Side-chain changes in a minibinder against ribosomal protein uS8

The target was bacterial uS8, an RNA-binding protein of the small ribosomal subunit.

Target sequence: MYTDPIADYLTRIRNANSAGHRVVEIPSSNLKKDMTKILFDQGYILSYKFEDNSVQGTIKIALKYDKLTKEPVIKRLKRVSTPGLRKYVGKDELPRVLNGLGIAIVSTSHGVMTSKQAKLESVGGEVLCYVY

The starting binder had 93 residues: SDEDEKPPEGETEEEKEAREARNKKRLSKLYKKVYDKYFRSGPTGVTFKEHPEEMSLDELIQSAEMQLYMLKDSGYEEDEDMREMREYLERIQ

Predicted structure:
């Protein structure tokens, strides 16, 4: 039996986008917080909040949509490295998503960052997901 | 100023760009007042983009609407800054 908290994070966002929800709530972790900041910095979400509570923390994400078409700004979320098959790349093998139209989120020794930032810092790491 | 919030019939592309630039300037000022009061130092704990000039008009509208939504959801009563922004958003849509 596998657990994949990052796949769950991506699925909750995907489902909320498909349903047209304004906000999605996701169980918190440090890795999920780091990924959320990247989505915000890269323009995929409007805003976020990290709520700490006595039971468990919650990430609130305000979802972004195209105003004319009503379609989500996030077109696709693809899980890459999984517990069943981890995906590691060296600094010279960092992926480029859709010729730069999307991003890859990578966990590195310098922190969680985009593939583009990892290339600038000359580090490789675990490819967590692609976002388009 | 306030007279050019809605698109007129027969508007050229140049006139549309000018109207949208005026709307963005006005909404940016309103957005920044609410941002500075409620989101810069974090009484709500919600993170928004600080610089409205870096957003498109459509992104700014969505962000401004979300600021108001989050403040209402957090139990804040509407003040003058929120009211001005809400009324302006209603006029341009």
């Amino acid at each position: 039996m596998y657990t994949d908290p990052i796949a769950d994070y991506l699925t909750r966002i995907r489902n909320a986008n498909s349903a047209g929800h304004r906000v999605v709530e996701i169980p918190s972790s440090n890795l999920k917080k780091d990924m959320t900041k990247i989505l915000f910095d890269q323009g995929y979400i409007l805003s976020y909040k990290f709520e700490d509570n006595s039971v468990q923390g919650t990430i609130k994400i305000a979802l972004k949509y195209d105003k004319l078409t009503k379609e989500p700004v996030i077109k696709r979320l693809k899980r890459v490295s999984t517990p069943g098959l981890r995906k590691y790349v060296g600094k010279d093998e960092l992926p480029r998503v859709l010729n730069g139209l999307g991003i890859a989120i990578v966990s590195t020794s310098h922190g969680v960052m985009t593939s583009k930032q990892a290339k600038l810092e000359s580090v490789g790491g675990e490819v967590l997901c692609y976002v388009y | 100023s306030d007279e050019d919030e809605k698109p007129p019939e027969g508007e050229t592309e140049e006139e549309k760009e000018a109207r949208e630039a005026r709307n963005k300037k006005r909404l940016s000022k309103l957005y920044k007042k609410v941002y500075d009061k409620y989101f810069r130092s974090g009484p709500t704990g919600v993170t928004f983009k600080e610089h409205p000039e870096e957003m498109s008009l459509d992104e700014l509208i969505q962000s401004a609407e979300m600021q108001l939504y989050m403040l209402k959801d957090s139990g804040y009563e509407e003040d003058e800054d929120m009211r001005e922004m809400r009324e302006y958003l209603e006029r341009i849509q």

The site centred on the target's strand residues L46 to F50 and A62, with F40 on a nearby helix and the basic R22, K64 and K67 in loops. Binder loop residues T44 to K49 ran along the strand, while binder helix 2 met target R22, L46, A62 and the loop from K64 to K67.

All structures were computed, and every effect on binding described here came from a calculated assessment of the interface rather than a measurement. Each design was made from the reference, meaning the best design so far, which was initially the starting binder. Residues belong to the binder unless marked as the target's.

1. F48L/Y69A was a much poorer predicted binder than the reference. Loop residue F48 had rested against target S47, and Y69 in helix 2 against target R22. The variant could not be placed reliably, so its contacts were unknown. Losing aromatic surface in both binding segments may have been the cause.

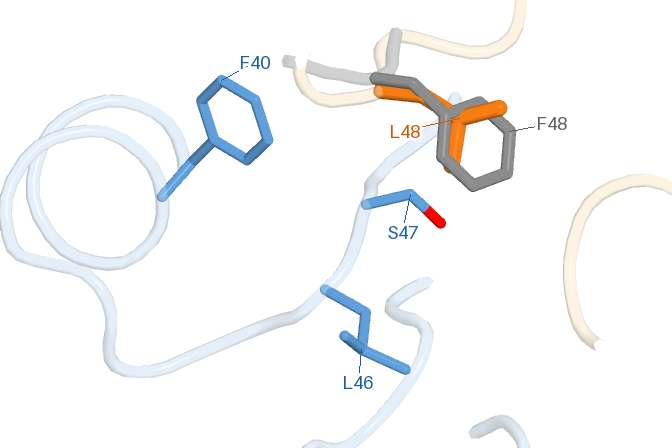
F48L is shown near target F40, L46 and S47, with the old side chain gray, the new one orange and target residues blue. Only one of the repeated predictions is pictured each time, with dashes for its possible hydrogen bonds; the text follows the consensus of the predictions, so the two can differ.

2. With F48L/K49N/E59K, predicted affinity was far lower. In the reference loop, F48 lay against target S47 and K49 against target F40, while E59 in helix 2 formed a salt bridge with target K64. No dependable model of the new complex emerged, though putting a positive charge opposite that lysine was a plausible liability.

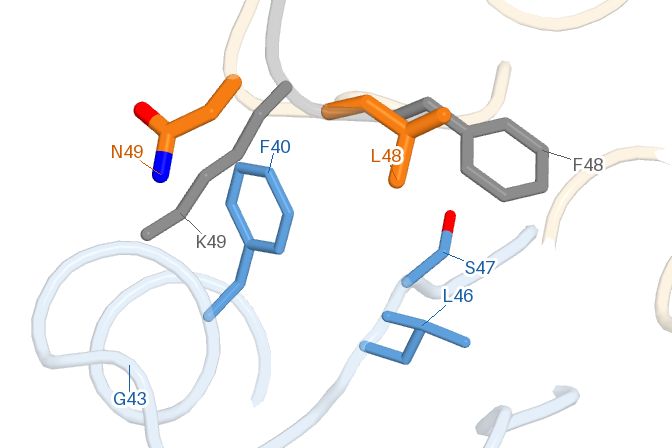
F48L and K49N are shown with target F40, G43, L46 and S47.

3. I61K/Q62E/D73T, all in helix 2, was expected to hurt binding. E62 still leaned on target L46 but lost glutamine's hydrogen bond to the backbone of target Y65, perhaps because a carboxylate cannot donate one. Positions 61 and 73 also gave up their faint contacts with target K67 and K60, respectively.

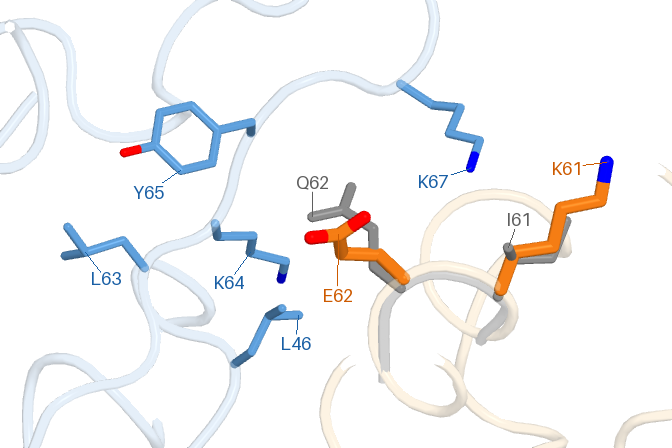
Q62E and I61K appear beside target L46, L63, K64, Y65 and K67.

4. T47S/E65P gave a poorer predicted binder. In the loop, serine kept the backbone pairing with target Y48 and added a hydrogen bond to it, but lacked threonine's methyl group and its packing on target F40. P65 grazed target R22 as glutamate had, yet may have distorted helix 2: M66 lost its packing on target L46, and Y69 on target R22.

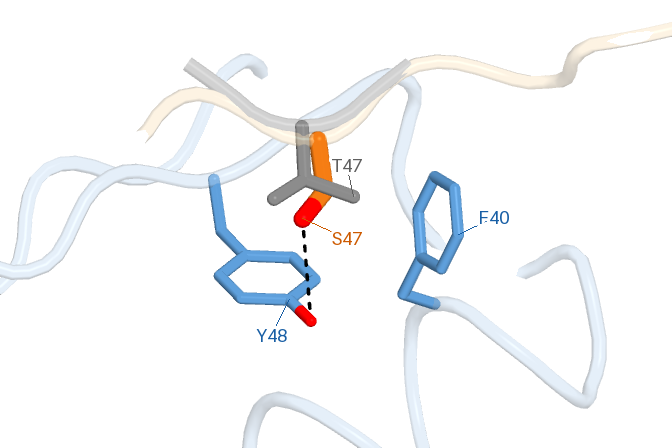
T47S is drawn with target F40 and Y48.

5. Predicted affinity fell sharply with K49S/E59K. Serine removed a positive charge from the vicinity of target K64 but hardly reached target F40. K59 lay against target K64 with the salt bridge gone. Both designs containing E59K had fared badly, suggesting a preference for an acid there, although both also changed position 49.

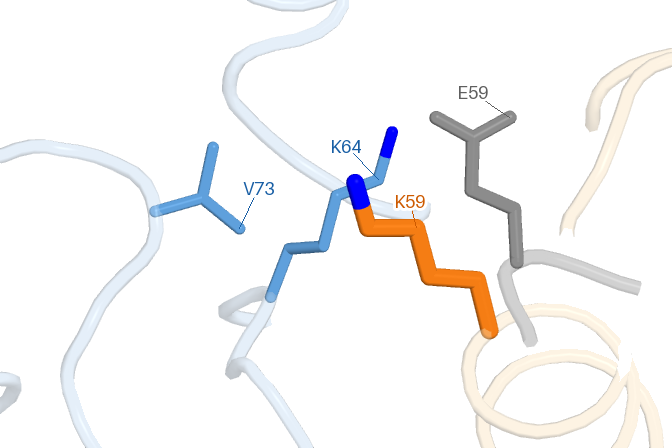
E59K is shown alongside target K64 and V73.

6. Y69D/M70I lowered predicted affinity. In helix 2, D69 traded tyrosine's packing on target R22 for a salt bridge, and I70 lost methionine's light contacts with target V23, S47 and A62. M66 also came away from target L46. The new charge pair apparently did not repay the lost packing.

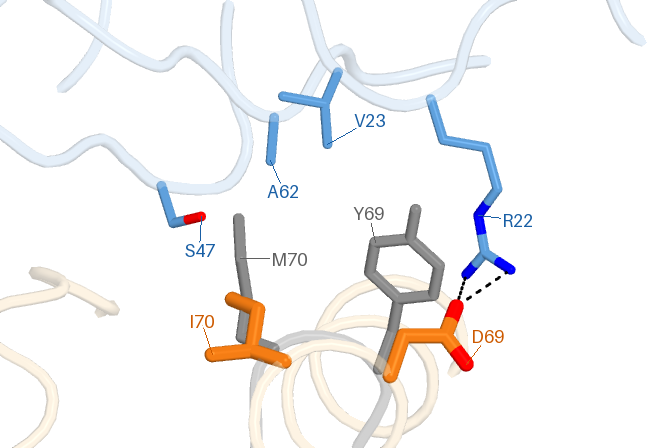
Y69D and M70I appear with target R22, V23, S47 and A62.

7. Q62F/Q93E was expected to hurt binding greatly. F62 packed against target L46 and K67, but its ring could not replace the hydrogen bond to the backbone of target Y65. At the binder's C terminus, E93 lost glutamine's hydrogen bond to target K67 and found no lasting partner, despite its complementary charge.

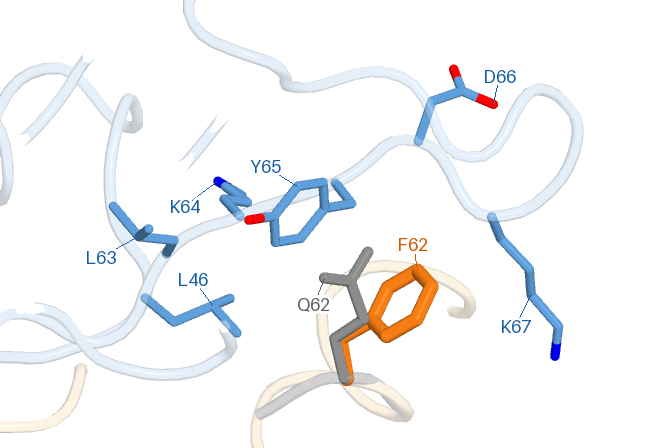
Q62F is drawn among target L46, L63, K64, Y65, D66 and K67.

8. G45D/Q62F produced a far poorer predicted binder. Loop residue G45 had skimmed target Y48, K49 and F50, and Q62 had engaged target L46 and Y65. The new placement was too uncertain to interpret. Losing either glycine's backbone freedom or glutamine's amide could have mattered.

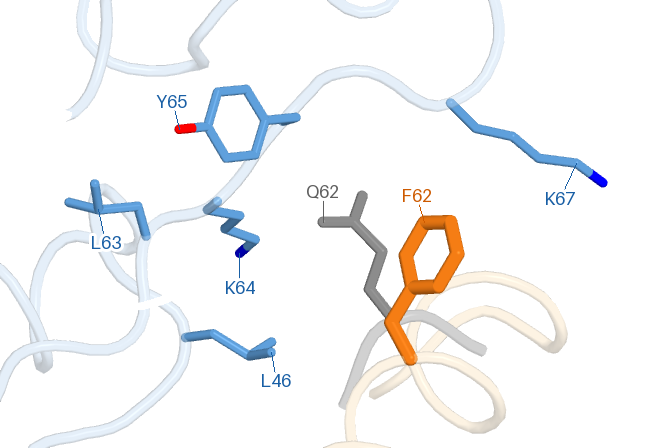
Q62F is shown with target L46, L63, K64, Y65 and K67.

9. S56D/M70F was a better predicted binder and became the reference. Loop position 56 had no persistent target contact before or after. F70 brushed target V23, S47 and A62 as methionine had, and now target K60 too, while M66 lost its packing on target L46. These contacts did not clearly explain the gain, and neither change could be credited alone.

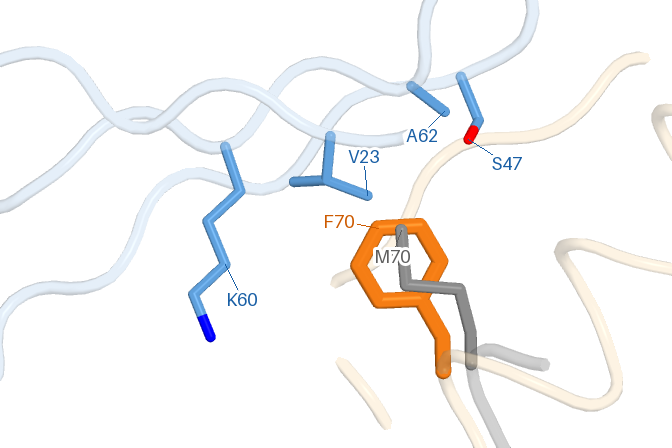
M70F appears beside target V23, S47, K60 and A62.

10. For V46E/I61L/E65S, predicted affinity was much lower than for the new reference. Loop residue E46 added a salt bridge to its packing on target K49. In helix 2, S65 hydrogen-bonded to target R22, and L61 lost a glancing contact with target K67. Although S74 also gained a hydrogen bond to target K49, those from the T44 backbone to that lysine and from Q93 to target K67 disappeared. The new polar contacts may have displaced more useful ones.

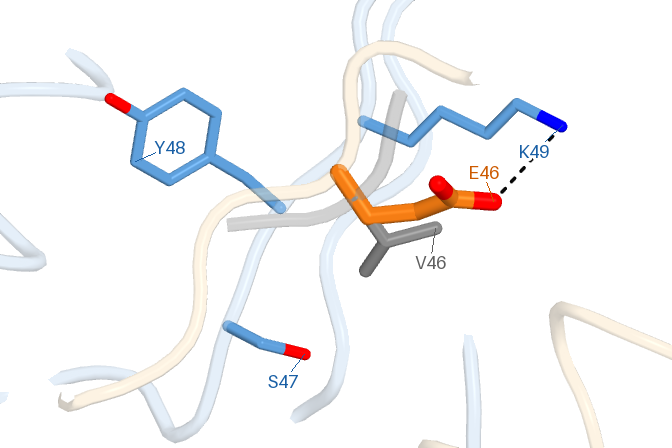
V46E is shown with target S47, Y48 and K49.

11. T47V/K49R/S74L raised predicted affinity, and these changes joined S56D/M70F in the reference. V47, branched like threonine, preserved the packing on target F40 and Y48 and the backbone pairing with the latter. R49 stayed against target F40 and added hydrogen bonds to the backbones of target F40 and I45. In helix 2, L74 only grazed target K49, as serine had. Arginine's long reach and multiple donors offered the likeliest explanation, though that change was not tested alone.

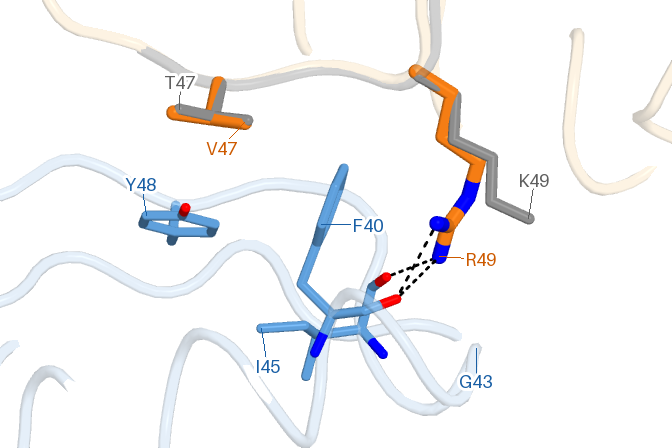
T47V and K49R are drawn with target F40, G43, I45 and Y48.

12. F48H/S63K was a much poorer predicted binder than the updated reference. F48 had packed against target S47, and S63 in helix 2 had lain just within reach of target L46. The variant had no trustworthy placement. A more polar ring, or a long charged side chain beside that leucine, might have been hard to accommodate.

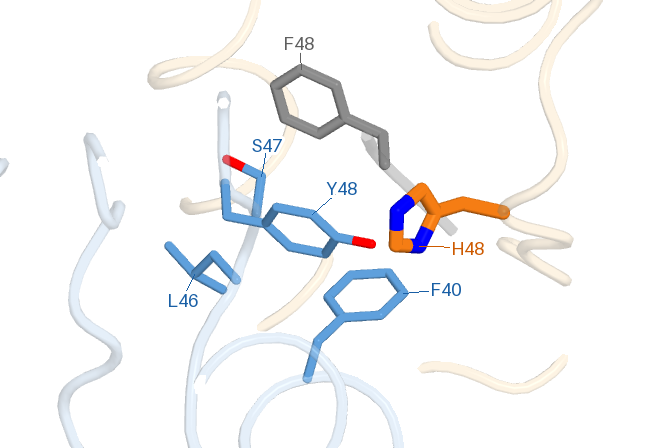
F48H, with the variant laid onto the earlier design's pose, is shown near target F40, L46, S47 and Y48.

13. F48N/R49W was expected to hurt binding. N48 made only marginal contact with target F40, L46 and S47. W49 still covered target F40 but lost arginine's hydrogen bonds to the target backbone, and E59 no longer packed against target K64. Extra bulk at position 49 seemingly could not offset these losses.

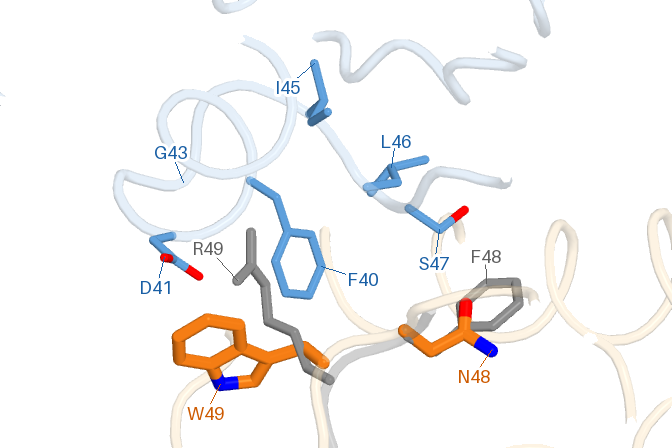
R49W and F48N appear among target F40, D41, G43, I45, L46 and S47.

14. Predicted affinity dropped steeply with V47G/R49Q/S63Q. G47 kept the backbone pairing with target Y48 but lost valine's packing, and Q49 touched target F40 without arginine's hydrogen bonds. New hydrogen bonds linked G45, G47 and Q63 to target F50, S47 and L46, respectively, while T44 and Q93 lost theirs. F70 now packed against target Y48 and K49, suggesting that the binder had shifted into a less favorable fit.

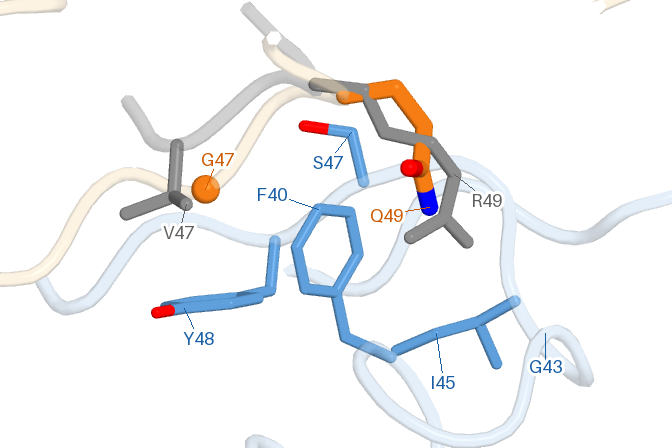
V47G and R49Q are shown with target F40, G43, I45, S47 and Y48.

15. R49H/F70W/L74V made a poorer predicted binder. H49 retained the packing and backbone hydrogen bond at target F40 but lost the bond to target I45. W70 went beyond phenylalanine's light contacts, packing against target V23, K49 and K60 and hydrogen-bonding to target S47. V74 stayed at the fringe of target K49. Histidine's shorter reach may have outweighed the gains, or tryptophan may have been too bulky.

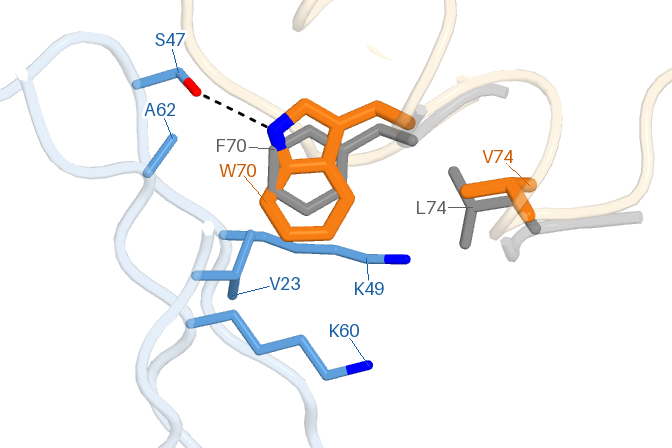
F70W and L74V are drawn beside target V23, S47, K49, K60 and A62.

16. With R49I/Y69M/D73Q, predicted affinity was lower. I49 met target F40 but had no side-chain donors for the target backbone. M69 kept contact with target R22 while losing tyrosine's packing on target V23, and Q73 gave up the salt bridge that D73 made with target K60 in this reference. Any of these losses could have contributed.

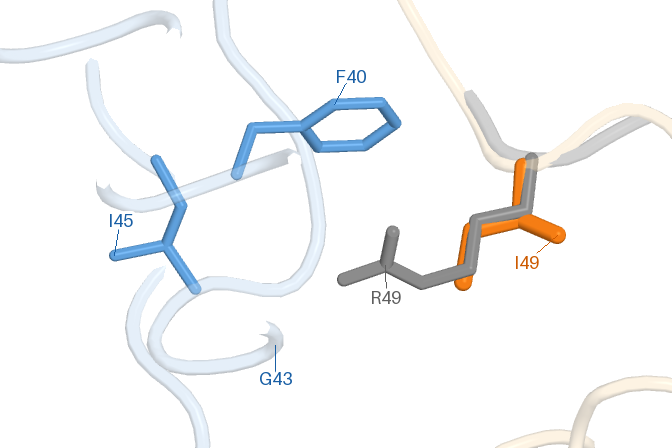
R49I appears with target F40, G43 and I45.

17. G45D/F70E was expected to hurt binding severely. D45 pressed against target K49, which glycine had only skimmed, and the T44 backbone lost its hydrogen bond to that lysine. E70 kept just a faint contact with target K60, and Y69 came away from target V23. A carboxylate probably suited the nonpolar target V23 and A62 poorly, although G45D had also been part of the large drop in design 8.

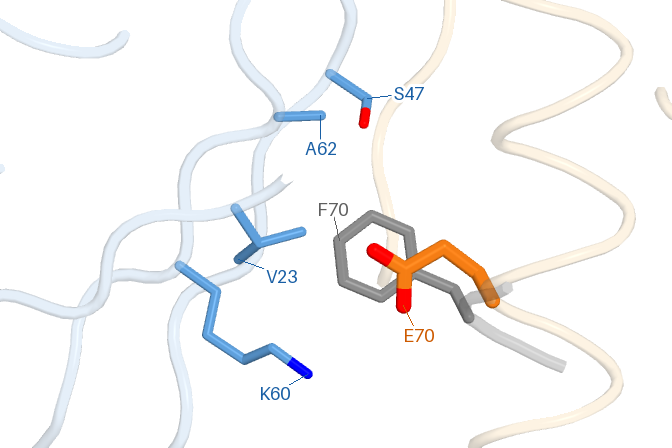
F70E is shown near target V23, S47, K60 and A62.

The best predicted binder overall was design 11, which carried T47V/K49R/S56D/M70F/S74L relative to the start and had a confidently modelled interface.

Final sequence: SDEDEKPPEGETEEEKEAREARNKKRLSKLYKKVYDKYFRSGPTGVVFREHPEEMDLDELIQSAEMQLYFLKDLGYEEDEDMREMREYLERIQ

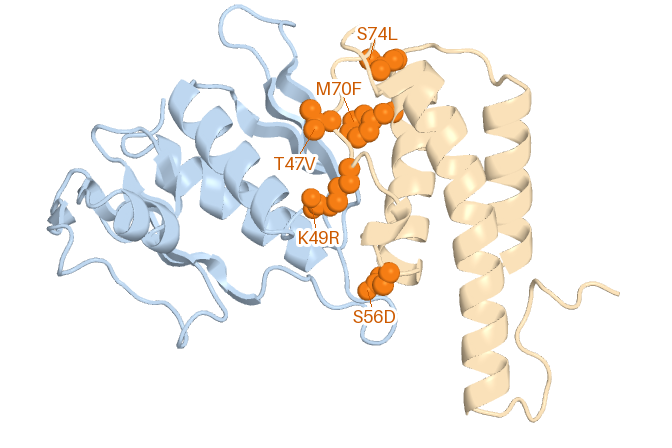
The whole final complex is shown with the target pale blue, the binder pale orange and the side chains that differ from the start as orange spheres.

Because changes always came in groups, the preferences at individual positions remained inferences. In the binder loop, the predictions favored backbone hydrogen bonds from T44 to target K49 and from position 47 to target Y48. The preferred residues were glycine at 45, valine at 46, a small branched side chain at 47 reaching target F40, and phenylalanine at 48 against target S47. Position 49 fared best with arginine, which combined packing on target F40 with hydrogen bonds to the target backbone.

Along helix 2, the predictions favored acids at 59 and 73 opposite target K64 and K60, and glutamine at 62 to bond with the backbone of target Y65. M66, Y69 and, more lightly, F70 covered the patch around target R22, V23 and A62, while the terminal Q93 bonded to target K67. The predictions argued against lysine at 59, proline in the helix, acids at 45 or 46, and replacing the rings at 48, 69 or 70. Above all, they favored preserving packing and backbone hydrogen bonds over trading them for new salt bridges to this basic surface.